Student: A methionine on a helix of our target, a bacterial DUF2795 domain-containing protein, faces a 70-residue helical minibinder.

The target sequence is: MHGGKTTEKTPAGAEVASVLHPAGAPADTVGIQRLLGAIEYPVDRDALVMKALSGGAARGLVDVLRRLPDRWYTSPADVNRAIGDIE

The starting binder is: SVERLVERNGETMLSAARNNPDFTEDDAYLFFDLFLRQLRRRGLASRGVRRLVRRMARRVLRAARARAAA

Predicted complex (target, then binder):
Amino acid sequence: MHGGKTTEKTPAGAEVASVLHPAGAPADTVGIQRLLGAIEYPVDRDALVMKALSGGAARGLVDVLRRLPDRWYTSPADVNRAIGDIE
Amino acid sequence: SVERLVERNGETMLSAARNNPDFTEDDAYLFFDLFLRQLRRRGLASRGVRRLVRRMARRVLRAARARAAA
Repeated sequence: MHGGKTTEKTPAGAEVASVLHPAGAPADTVGIQRLLGAIEYPVDRDALVMKALSGGAARGLVDVLRRLPDRWYTSPADVNRAIGDIE
Repeated sequence: SVERLVERNGETMLSAARNNPDFTEDDAYLFFDLFLRQLRRRGLASRGVRRLVRRMARRVLRAARARAAA
């Protein structure tokens, strides 16, 4: 039902923002915070992605995590900052 | 042991494929690609270990396909 809320072929950034805004951002935020709270730090990006996939995270959340810098992350706050930097 | 690690990760993904309606084949491909990369970086991706990973990946993909077809 919500499987297509993130679209990979979005045409423009402004329109993407409107599509993602109501469901994508809040849903991504809640899912991300739940995931980050279940992790034993430190972890690298690949471990974040693997953990998200194991927990059944939405594709949009997985795609955000894949865009993170390939480095060690020390805490949920560290990951949240990195996510904010790529938005 | 490496074999136990493979089994644990595979069983976790198998559970996700069976129980999570949003889990897709692409999710499975991505997970096992990253898992193999992680094993390779740690020097644990022997030929036998890679075979176990691929066998588990096929089980997970089959489960995901069965769910999608239902």

How do they meet?

Tutor: That methionine, M50, forms a hydrophobic patch with the target's V49 and L53. The binder's second helix lies across it, with R37 and R41 making salt bridges to target D46 and D70, while its first helix touches target S54. None of these binders has been made or tested, so every structure and outcome here is computed.

Student: The first step is L34->F. Binder L34 rests against target D46, V49 and M50. How does the mutation alter recognition?

Tutor: Predicted recognition worsens sharply, so the start remains our working design. No reliable bound arrangement emerges. A rigid ring may be too bulky for the space leucine fills.

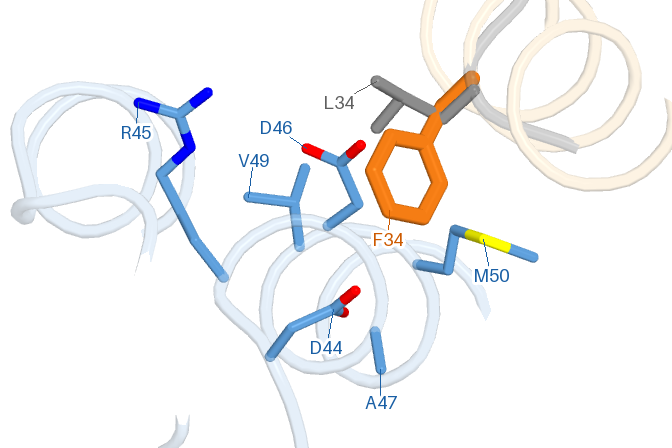
Binder L34->F near target D46, V49 and M50, with the old side chain gray, the new one orange and target residues blue. Each close-up shows one of several predicted models, with close polar atoms joined by dashes; the discussion ignores those that don't recur across predictions.

Student: Next is F31->Y + L34->E + F35->V. All three old residues touch target M50, with F31 also reaching L53, and L34 reaching D46 and V49. Is this a downgrade?

Tutor: Yes, a large predicted downgrade, and we drop it. The binder cannot be placed with confidence. Glutamate beside the target's acidic D46 and hydrophobic patch is a plausible culprit, but this step cannot separate the mutations.

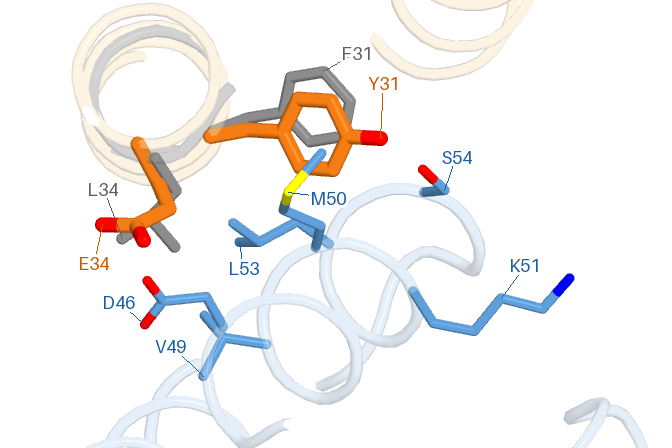
Binder L34->E and F31->Y near target D46, V49, M50 and L53.

Student: How does F31->M, replacing the ring against target M50 and L53, stack up against the working design?

Tutor: Far behind in predicted binding, with no dependable placement, so F31 stays. Methionine is hydrophobic too, which suggests that the ring's flat, rigid shape matters.

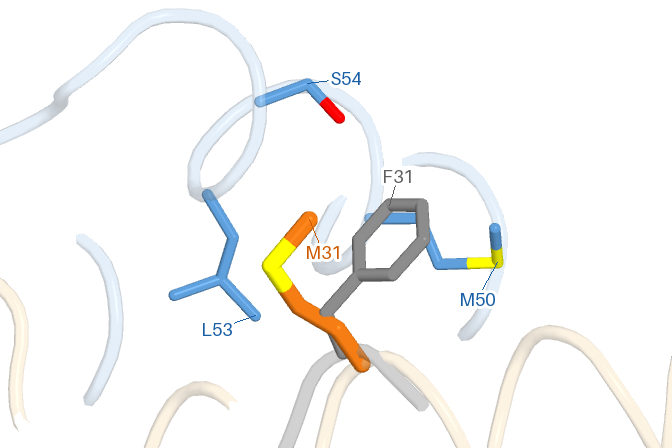
Binder F31->M near target M50, L53 and S54.

Student: Binder N9 grazes target M50, L30 touches target V49, L53 and R66, and F31 covers target M50 and L53. Does N9->S + L30->I + F31->L improve complementarity?

Tutor: No, predicted binding is much worse, and we keep none of them. There is no trustworthy complex to inspect. Losing the ring again could explain it, though the other mutations may contribute.

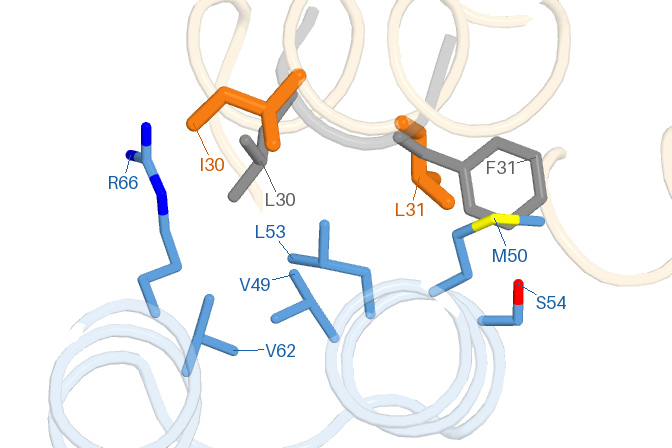
Binder L30->I and F31->L near target V49, M50, L53 and R66.

Student: On the binder's first helix, M13 leans on target S54. Tighter or looser after M13->I?

Tutor: Tighter, by prediction, and I13 joins the working design. It touches target L53 as well as S54, and binder A16 now meets S54 too. The shorter, branched side chain may let this helix settle closer.

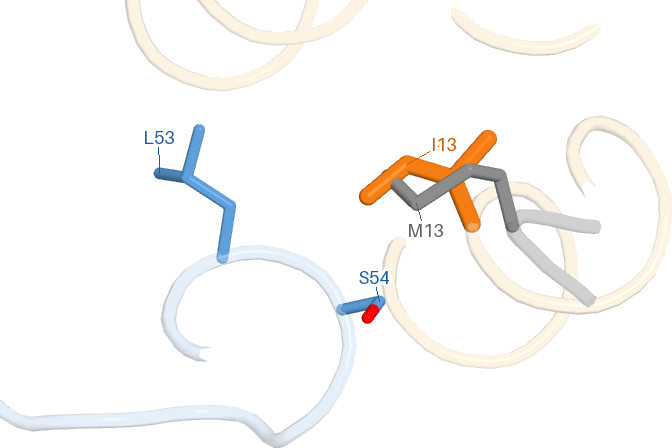
Binder M13->I near target L53 and S54.

Student: With that alanine against target S54, in what direction, if any, would A16->L move binding?

Tutor: Upward in the predictions, so we carry L16 forward. It spans target S54 and the loop residue G56. Binder T12 picks up contact with S54, while I13 loses target L53. Leucine probably covers surface that alanine cannot reach.

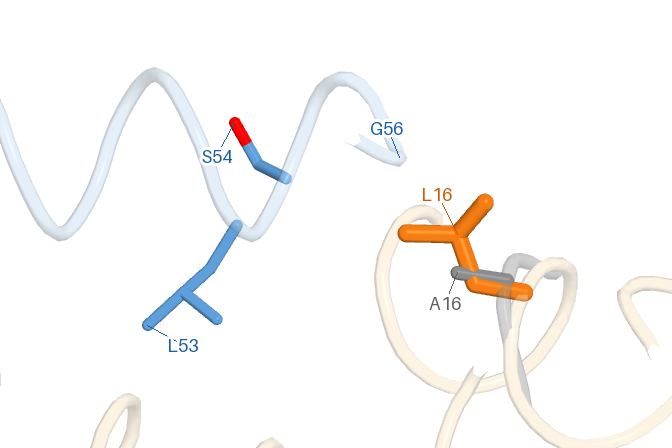
Binder A16->L near target L53, S54 and G56.

Student: Now take L30->V + L34->V + F35->Q. Between them, the old residues cover target D46, V49, M50, L53 and R66. What happens to recognition?

Tutor: It is predicted to deteriorate greatly, and the working design stands. No convincing complex appears. Shortening both leucines while swapping a ring for a polar group probably strips too much hydrophobic packing, though the blame cannot be divided.

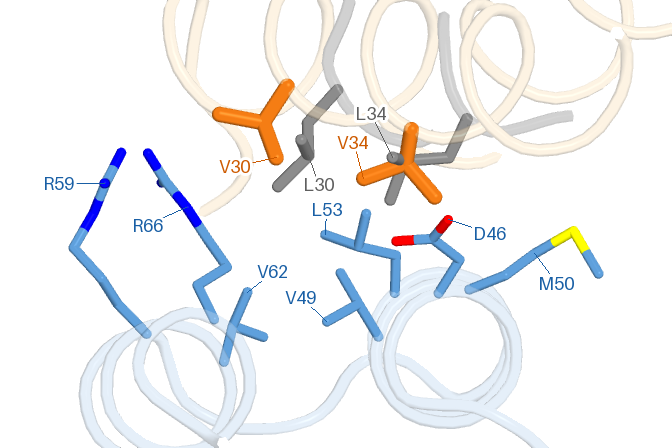
Binder L34->V and L30->V near target D46, V49, M50, L53 and R66.

Student: Should F35->V alone, changing a ring that sits on target M50, count as a downgrade?

Tutor: Yes, a predicted downgrade, so F35 stays. Valine only brushes M50, probably because it is too short. Binder R37 gains a salt bridge to target D70, apparently without making up the loss.

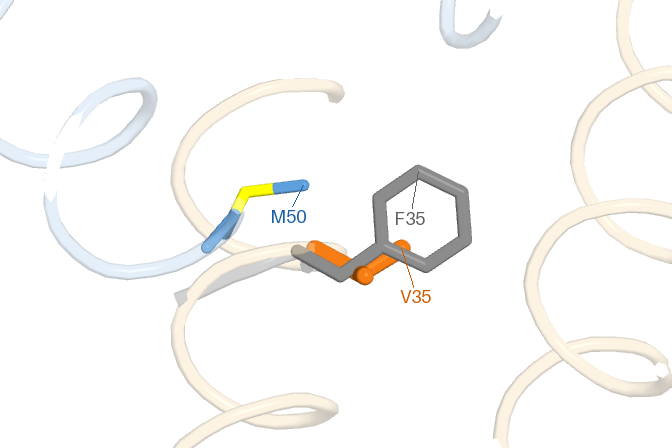
Binder F35->V near target M50.

Student: Binder T12 lies against target S54. How does T12->I compare with the working design?

Tutor: Roughly level in computed binding, and we retain threonine. Isoleucine touches the same serine, suggesting that either branched side chain serves.

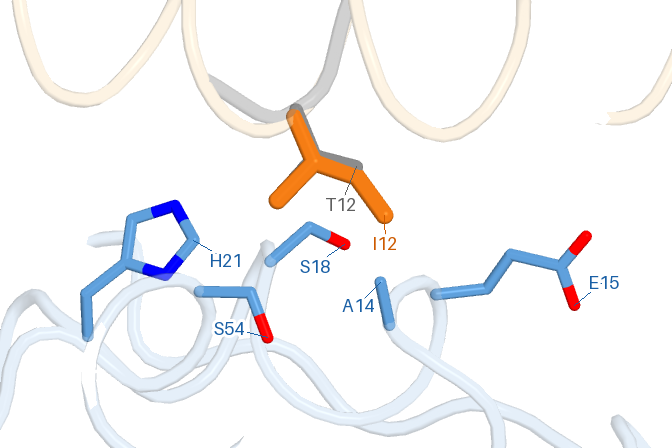
Binder T12->I with target A14, E15, S18, H21 and S54.

Student: Binder Q38, on the second helix, hydrogen-bonds to target D44, while A57 and A64, on the third, make no lasting target contact. Does Q38->M + A57->K + A64->V improve the fit?

Tutor: Yes, modelled binding improves, and all three enter the working design. M38 trades the hydrogen bond for packing against target M50, while binder T12 eases off target S54. Extra hydrophobic cover is the likeliest reason, but M38 is not isolated here, and the other two could act indirectly.

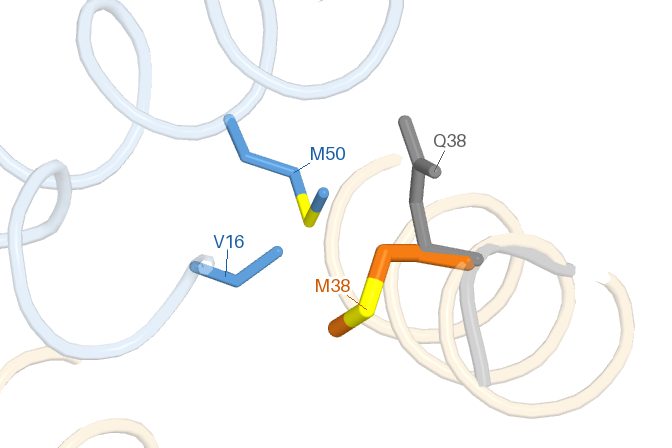
Binder Q38->M near target V16 and M50.

Student: Binder T12 now only skims target S54. Is binding tighter or looser with T12->I in this setting?

Tutor: Neither, really, as predicted here, so T12 remains. Isoleucine restores packing against S54 and the binder shifts, but that contact seems to add little.

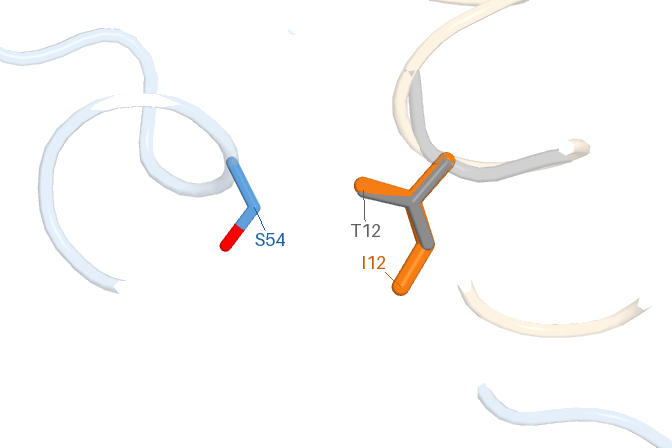
Binder T12->I near target S54.

Student: Binder L30 currently rests on target L53 and R66. Which way would L30->A move binding?

Tutor: Steeply downward, by prediction, so we keep leucine. Alanine hardly reaches either residue, and the binder changes position. Leucine's length is probably needed to meet L53 and the nonpolar stem of R66.

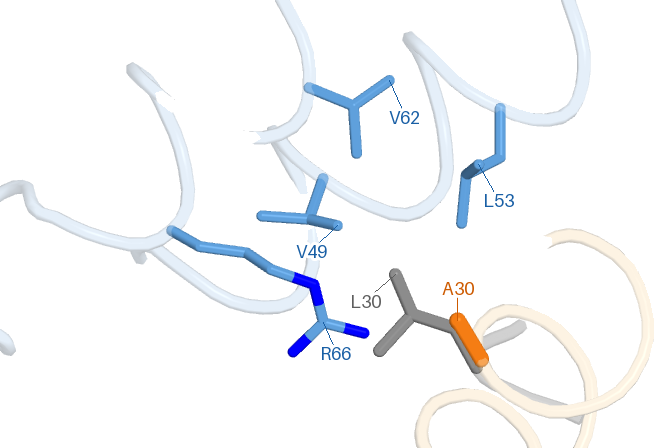
Binder L30->A near target V49, L53, V62 and R66.

Student: How does F31->Y by itself, at the ring covering target M50 and L53, alter recognition?

Tutor: Predicted recognition is essentially unchanged, and F31 stays. Tyrosine keeps both contacts, consistent with a preference for a ring of this size. It also hints that the earlier combination containing tyrosine suffered from its other mutations, although the surrounding design has changed since.

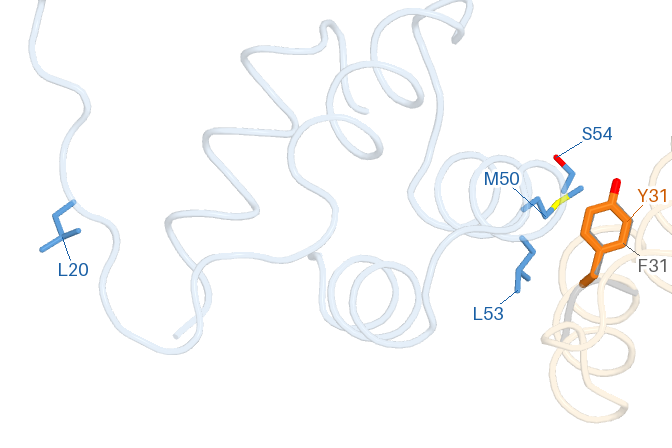
Binder F31->Y near target L20, M50, L53 and S54.

Student: Binder L5, on the first helix, has no persistent target contact. Is L5->S a downgrade?

Tutor: No, the prediction is a lateral move, and we leave L5 in place. Serine makes no stable contact either, presumably why the swap matters so little.

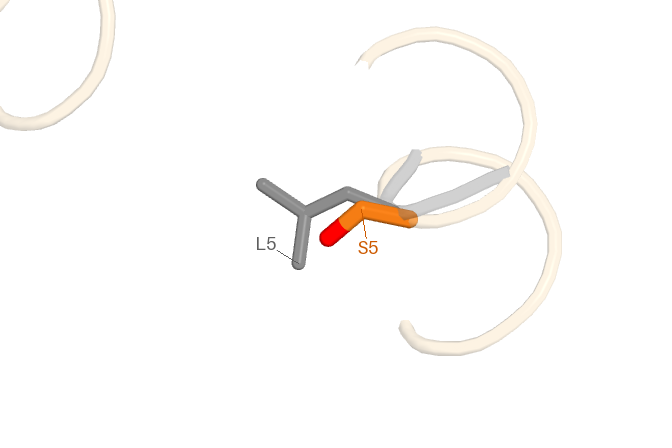
Binder L5->S, with no target residue close enough to be drawn.

Student: Binder D27, early in the second helix, touches target L53. Where does D27->W stand against the working design?

Tutor: Far behind in expected binding, so D27 stays. Tryptophan touches target L53, R59 and V62, and the binder shifts. Binder T24 gains a hydrogen bond and D26 a salt bridge, both to target R59, while binder T12 returns to target S54. These gains do not explain the result. Perhaps the bulky ring forces a poorer overall placement.

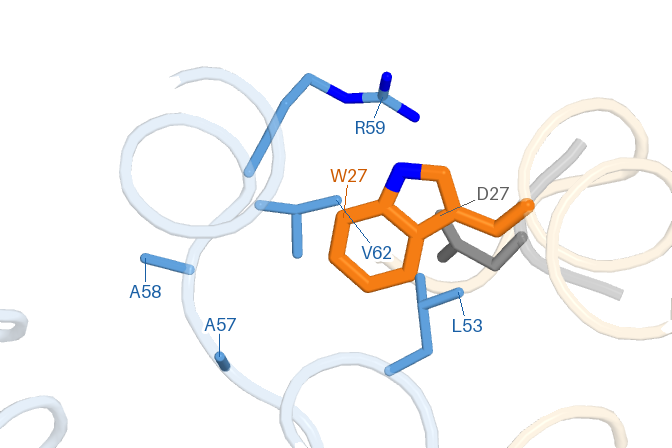
Binder D27->W near target L53, R59 and V62.

Student: Consider L5->F + F31->W + M38->E. Binder L5 is off the interface, F31 touches target M50 and L53, and M38 touches M50. Is complementarity better?

Tutor: No, predicted binding worsens, and we discard the set. F5 still has no lasting contact. W31 keeps the ring's contacts and adds hydrogen bonds to target S54 and the backbone of M50. E38 still touches M50 but brings a negative charge near target D44, and binder R41 loses its salt bridge to target D70. Those electrostatic costs may outweigh the new bonds, leaving tryptophan's own effect unknown.

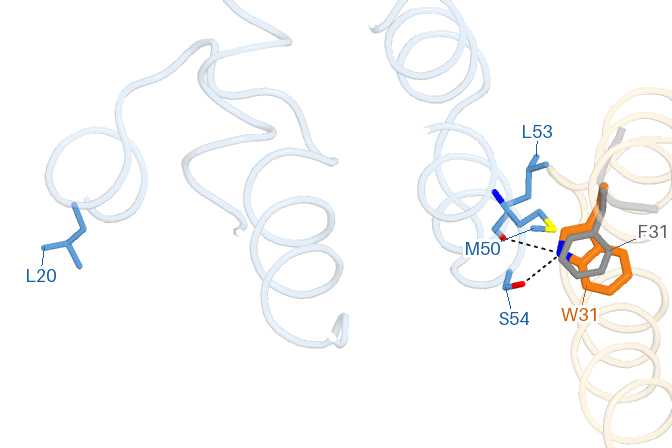
Binder F31->W near target L20, M50, L53 and S54.

Student: Which design comes out best overall?

Tutor: The one carrying M13->I + A16->L + Q38->M + A57->K + A64->V. It is predicted to bind far better than the start, with a confidently modelled interface.

Its sequence is: SVERLVERNGETILSLARNNPDFTEDDAYLFFDLFLRMLRRRGLASRGVRRLVRRMKRRVLRAVRARAAA

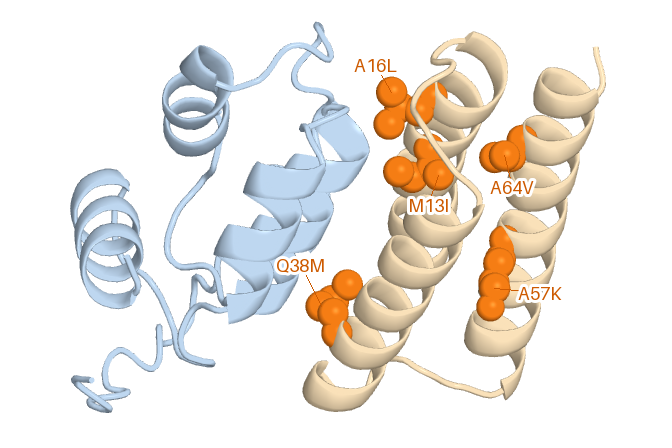
The final complex, with the target pale blue, the binder pale orange and side chains that differ from the start as orange spheres.

Student: So what does this target want from a binder?

Tutor: The predictions favor closely fitted hydrophobic cover over target V49, M50 and L53. On the binder's second helix, that means leucines at 30 and 34, phenylalanine or tyrosine at 31, and phenylalanine at 35. Methionine at 38 extends the cover, though its benefit appears only alongside other mutations.

On the first helix, they favor isoleucine at 13 and leucine at 16 against target S54, while binder positions 5 and 12 tolerate the single swaps tried. Binder R37 and R41 pair with target D46 and D70, but no step probes them directly.

They disfavor shrinking binder positions 30 or 35, removing the ring at 31, and placing a bulky aromatic at 27 or 34. Negative charge at 34 or 38, near target D46 and D44, also looks unfavorable, although that evidence comes only from combined mutations.